The target is a SnoaL-like domain-containing protein from Actinomycetes.

Target sequence: MNTPADPSELERVWELHTSSEFATLDVDTTMATMTDSPVVLHVPTAMGARGRTAVRDFYRRWFVGRNPQDFTITPLTRTMGHDRIVDEMLVSFTHDIHVPWILPSVAPTGRPVRIAVIAIVSFDGALISSEHIYWDQASVLAQTGLLEPEARRRLPVVTDQRATLTDGPLNHLTDKGN

Starting binder: SKDTEFMELFYELLKNSKNLSKDEAKKEFEKFIKKFKKALGDTPKSKRVIKFMEQYFEWFLRRKQ

Backbone model:
Amino acid sequence: MNTPADPSELERVWELHTSSEFATLDVDTTMATMTDSPVVLHVPTAMGARGRTAVRDFYRRWFVGRNPQDFTITPLTRTMGHDRIVDEMLVSFTHDIHVPWILPSVAPTGRPVRIAVIAIVSFDGALISSEHIYWDQASVLAQTGLLEPEARRRLPVVTDQRATLTDGPLNHLTDKGN
Amino acid sequence: SKDTEFMELFYELLKNSKNLSKDEAKKEFEKFIKKFKKALGDTPKSKRVIKFMEQYFEWFLRRKQ
């Protein structure tokens, strides 16, 4: 039976996990932060894996070192639970390569993408047992030009999520009925 | 790996900087980045790691009281 890890240890493990995913691009270090039966789910696209072998294969094939060169994570808030971390962040990139975890089967559009992302990270002791990653896929489709122009004008979709989260306009989409 | 070791040192620097003023923390971070560049050079890989550390450090500063 494992004693629950203290919050600073959970944060350190999560920091090592994310820096190995996006900075050092080191799948072995990424996996070393995870349990024997981890689950990684990118909920809007159903990209991910269940089980240690499948999660390692997912990272190697579709995730670690597979993001655009200008891929940027801007942290916003972090909530610490007993065995959980919830991170809110802004993610930005230019869709100049295939990015299968966000846009599976979509050829590079050349368009910029900037979205709010939530990571819900669960721990078993000091190791990551699961990650559930959420974002607004409708906004991604609008930003990349994959919604028809007519549909984009008519649909209540926000494409400047940084502005929404700071000082941008609210309730402006309610005038789309004309 | 060497860049993983530097990432661990970076997080340790943040831990040790909790009691520093923002200006003192910035000076320590600048010294760390200089040391990192000397050790790993000016490559696309090292630039990616630096950009990641800079974004995270800005968030650390915003969280300081």

All structures and binding effects described here were predicted computationally, and none is an experimental result.

## Variant 1

F52I, Y56V and R63N, all in the binder's third helix, were together predicted to be severely damaging. F52 had rested against target S19, F22 and A23, Y56 had hydrogen-bonded to target E15 and R78, and R63 had formed a salt bridge with target E11. The variant could not be placed reliably. Losing two aromatic rings and a charge pair at once probably left too little to anchor the helix.

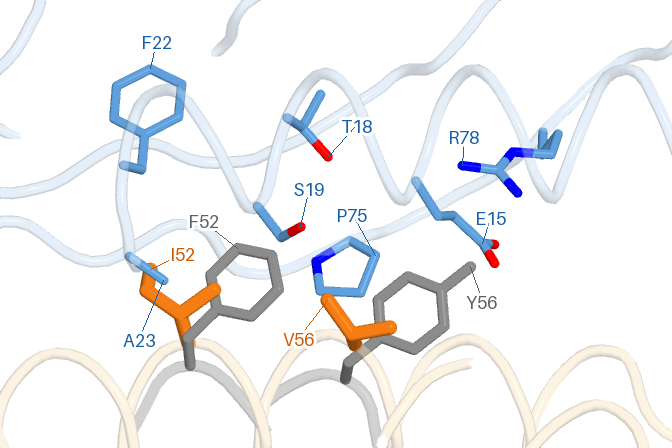
F52I and Y56V near target E15, S19, F22, A23 and R78, with old side chains gray, new ones orange and target residues blue. Here and below, any dashes link polar atoms that lie close in one sampled model; the description keeps to bonds found in a majority of the models.

## Variant 2

The predicted effect of K45M, F52H and Y56F was strongly negative, and the starting design remained the current lead. No dependable binding mode emerged. K45 had only grazed target T24, so the other edits seemed likelier causes: histidine is smaller and more polar than F52, and phenylalanine lacks the hydroxyl with which Y56 bonded to target E15 and R78.

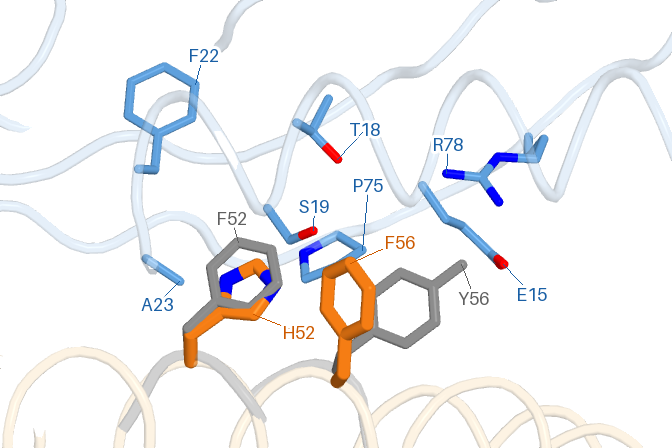
Y56F and F52H, overlaid on the earlier design's pose, near target E15, S19, F22, A23 and R78.

## Variant 3

D3E with Y56L was predicted to weaken binding. In the first helix, E3 touched target T24 just as D3 had. L56 still lay against target E15 but could not hydrogen-bond to it or to target R78. Binder F52 also lost target F22, and W59 lost its bond to the backbone of target L76. New contacts around target A23 and T24 apparently did not compensate.

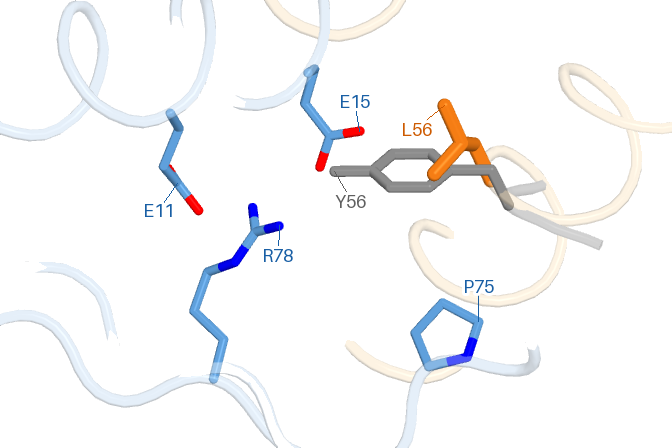
Y56L with target E11, E15, P75 and R78.

## Variant 4

Y11F and K15R, both in the first helix, were predicted to improve binding, and this variant became the current lead. Binder F11 gave up the tyrosine's hydrogen bond to the backbone of target E15 but stayed against that residue and target S19. Binder K15 had lacked a consistent partner, whereas R15 lay along target R12, and binder M7 gained target T24. Arginines can stack despite their like charges, so the added contact may have outweighed the repulsion.

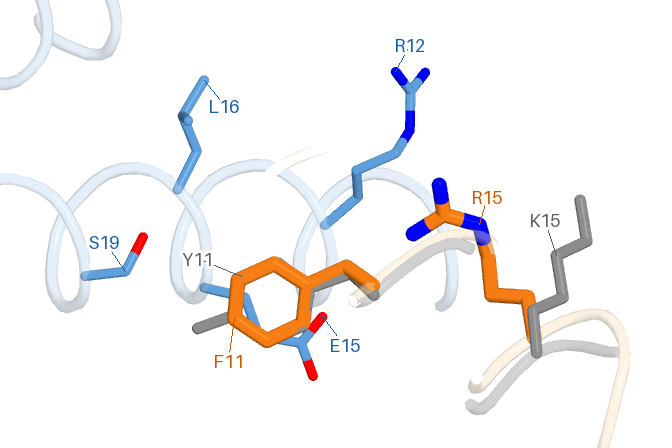
Y11F and K15R with target R12, E15, L16 and S19.

## Variant 5

The pair M7V and W59Y was predicted to be advantageous and was carried forward. The shorter V7 only brushed target S19 and T24, where methionine had made fuller contact. Y59 lay along target P75, L76 and T77 and hydrogen-bonded to the backbone of R78, whereas tryptophan had bonded to that of L76.

Elsewhere, binder R15 traded target R12 for a salt bridge with target E15, and F52 reached target T18. Binder T4 lost its hydrogen bond to target D26, and F11 lost target S19. The gain may have come from this resettling as much as from either new side chain.

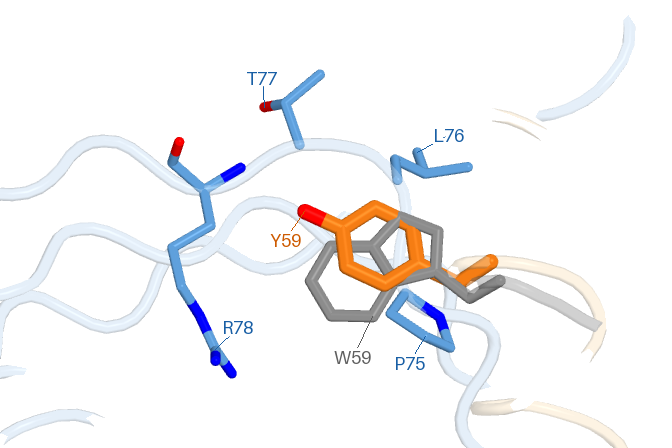
W59Y with target P75, L76, T77 and R78.

## Variant 6

Combining V49I and F52M was predicted to impair binding. The larger I49 added target T24 to its contact with A23, but M52 kept only target S19 and A23, losing T18 and F22. A flexible methionine probably covered this face of the target helix less well than a broad, rigid ring.

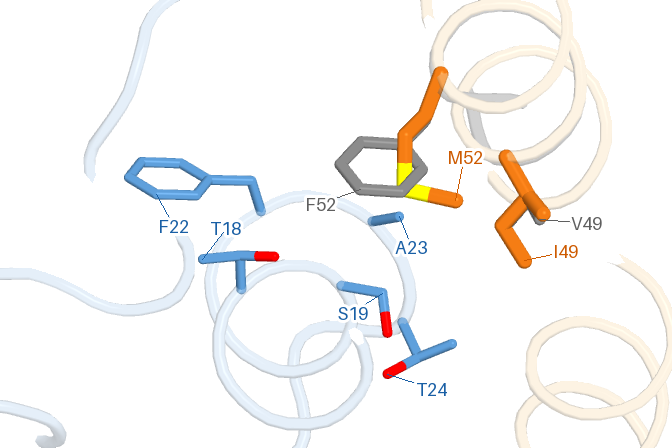
F52M and V49I with target T18, S19, F22, A23 and T24.

## Variant 7

For D3Y, T4I and Y56W, the predicted effect was negative. I4 fitted against target T24, D26 and T29, improving on threonine's glancing contacts, while Y3 largely withdrew from target T24. In the current lead, Y56 now rested on target P75, and W56 did the same. Weaker contact at position 3 or extra bulk at 56 could have been responsible, but the contacts did not settle it.

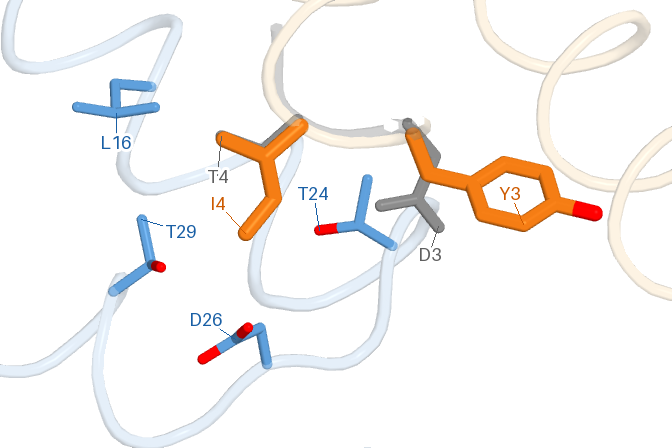
T4I and D3Y with target L16, T24, D26 and T29.

## Variant 8

Q55N and Y56K were predicted to weaken binding sharply. Q55 had lain across T72 and I73 of the target strand and hydrogen-bonded to T74; the shorter N55 bonded only to the I73 backbone. K56 left target P75 for a salt bridge with target E15, bringing its positive charge near target R78. Binder R15 lost its own bridge to E15, and K51 lost its bond to target T72. The new charge pair thus seemed to displace an existing one while the hold on the strand loosened.

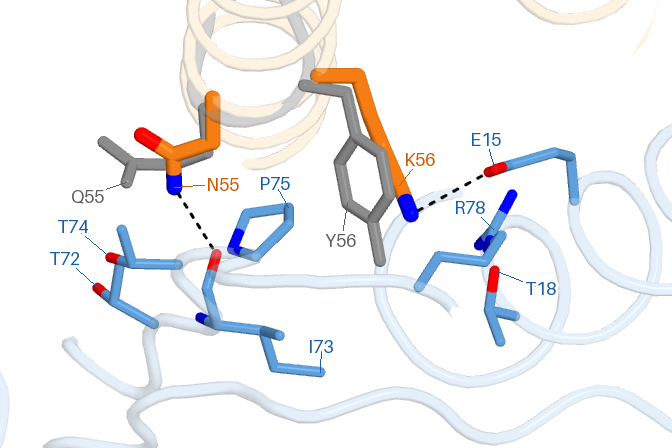
Q55N and Y56K with target E15, T72, I73, T74, P75 and R78.

## Variant 9

T4I, E8K and F29Y together were predicted to strengthen binding, giving a new current lead. I4 again fitted against target T24, D26 and T29, suggesting that it had not been the problem in variant 7. K8 touched target L16 as E8 had, and position 29, in the second helix, had no lasting target contact with either ring. Binder E12 gained a salt bridge with target R12, and binder R15 returned to that arginine. Fuller packing and the added charge pair plausibly helped, though no edit was tested alone.

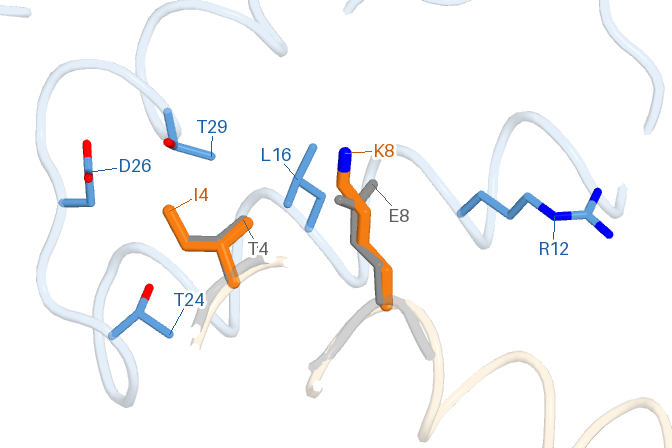
T4I and E8K with target R12, L16, T24, D26 and T29.

## Variant 10

K8V, R48K and F52H were predicted to impair binding severely. The model found no convincing placement for this variant. K8 had touched target L16, while R48 had hydrogen-bonded to the backbone of target A23 and leaned on L25. Lysine offers less reach and fewer hydrogen-bond donors than arginine, and changing it together with F52 may have undone the grip around target A23.

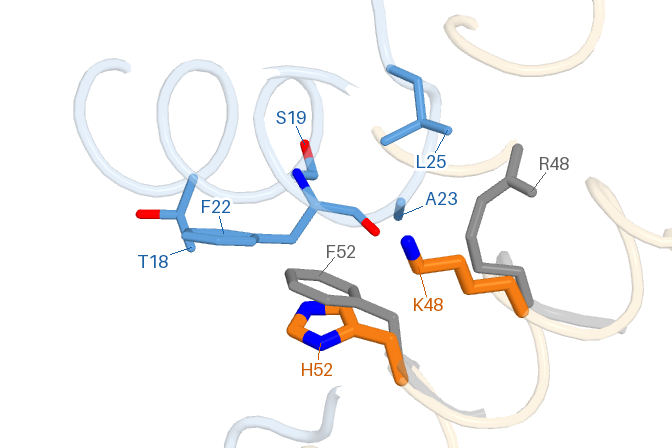
F52H and R48K, overlaid on the earlier design's pose, near target T18, S19, F22, A23 and L25.

## Variant 11

E12K with R48S had a large negative predicted effect. The binder adopted a different pose. Reversing the charge at binder position 12 removed the salt bridge with target R12 and left K12 without a regular partner. The small S48 touched target D28 instead of A23 and L25. Losing holds on both the first and third helices probably allowed the shift.

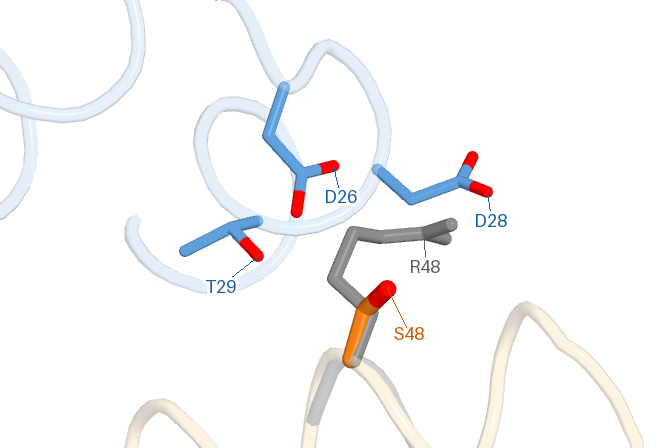
R48S, with the old binder overlaid on the new pose, near target D26, D28 and T29.

## Variant 12

F11A and F52H were predicted to be highly damaging. Here too the binder sat differently. Binder F11 had rested on target E15, but A11 merely skimmed target L16. H52 kept target A23 and picked up L25, while losing T18, S19 and F22. The two phenylalanines likely helped fix the binder's position along the target helix.

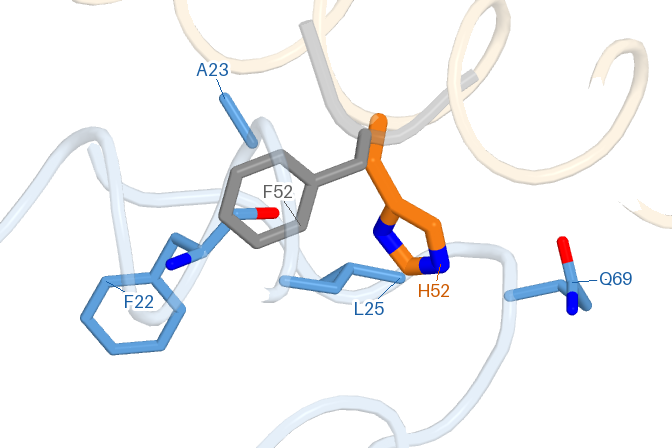
F52H, with the old binder overlaid on the new pose, near target F22, A23, L25 and Q69.

## Variant 13

Y56V and Y59W were predicted to weaken binding greatly. V56 fell out of steady contact, leaving target P75. W59 kept target P75 and L76 but lost T77, and its backbone bond moved from R78 back to L76. Binder E12 also lost its salt bridge, and Q55 lost target I73. Since earlier leads had carried W59, the small valine was the likelier culprit, although this remained an inference.

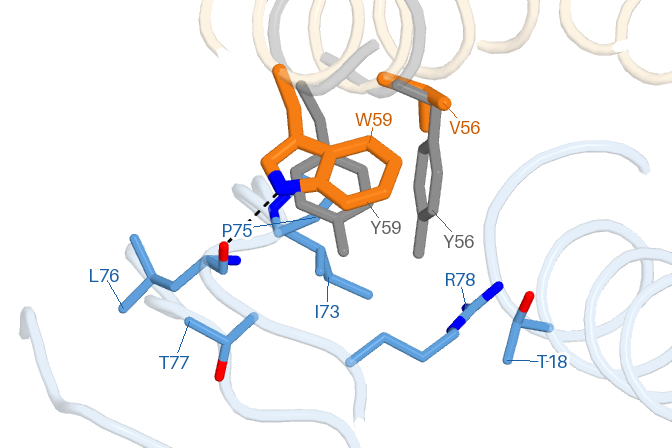
Y59W and Y56V with target I73, P75, L76, T77 and R78.

## Variant 14

The predicted effect of E12Q and Y59L was negative. Binder Q12, similar in shape to glutamate but neutral, did not hold target R12, suggesting that this contact depended on charge. L59 stayed against target P75 and L76 but lost T77 and, lacking a hydroxyl, the bond to the R78 backbone. Binder R62 also lost its bond to the backbone of target P75.

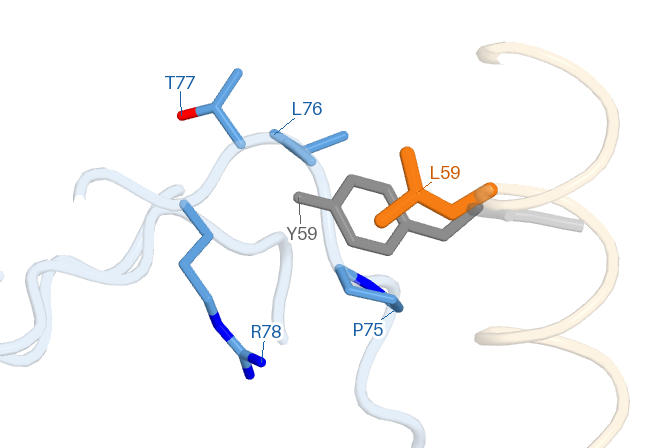
Y59L with target P75, L76, T77 and R78.

## Variant 15

K51N with F52I was predicted to be very damaging. N51 preserved the hydrogen bond to target T72, but I52 kept only target F22 and A23, losing T18 and S19. Binder P44 and K45 gained bonds to target Q69 and T24 respectively, while E12 lost its salt bridge and R48 its bond to target A23. The smaller, branched isoleucine may have let the third helix settle less favorably.

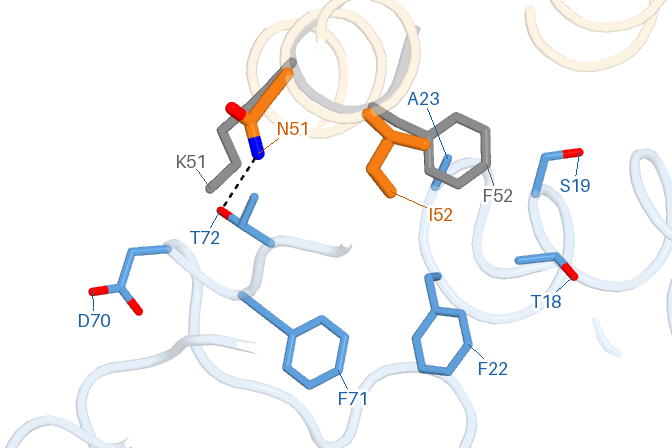
F52I and K51N with target T18, S19, F22, A23 and T72.

## Final design and target preferences

Variant 9 was the best overall and was predicted to bind far better than the start, with a confidently modelled interface. It carried T4I, M7V, E8K, Y11F, K15R, F29Y and W59Y.

Final binder: SKDIEFVKLFFELLRNSKNLSKDEAKKEYEKFIKKFKKALGDTPKSKRVIKFMEQYFEYFLRRKQ

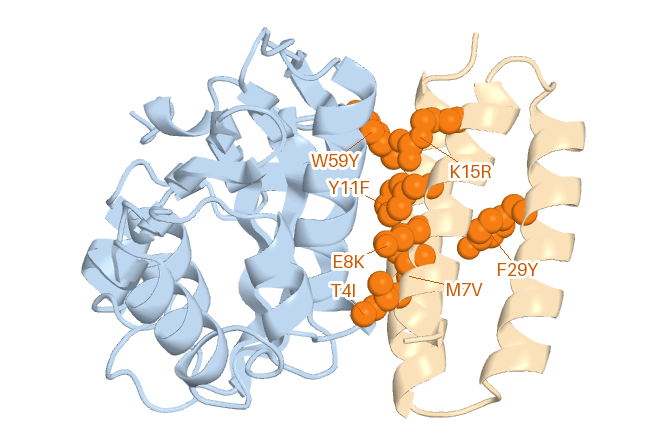
The whole final complex, with the target pale blue, the binder pale orange and side chains that differ from the start shown as orange spheres.

Edits always came in groups, so preferences at single positions were inferred. On the binder's third helix, the predictions favored phenylalanine at 52, covering target T18, S19, F22 and A23; every variant replacing it fared worse. The same held for binder Y56, which ended against target P75. Along the target strand, they favored a long polar glutamine at 55, a hydrogen-bonding residue at 51 for T72, and tyrosine at 59, which combined packing with a backbone bond. Binder R48 and R62 added bonds to the target backbone at A23 and P75.

On the first helix, the predictions favored isoleucine at 4 against target T24, D26 and T29, an aromatic ring at 11, glutamate at 12 facing target R12, and arginine at 15 pairing with target E15. They disfavored variants that shrank the interface aromatics, shortened binder R48 or Q55, removed the negative charge at binder position 12, or put a positive charge at 56 beside target R78.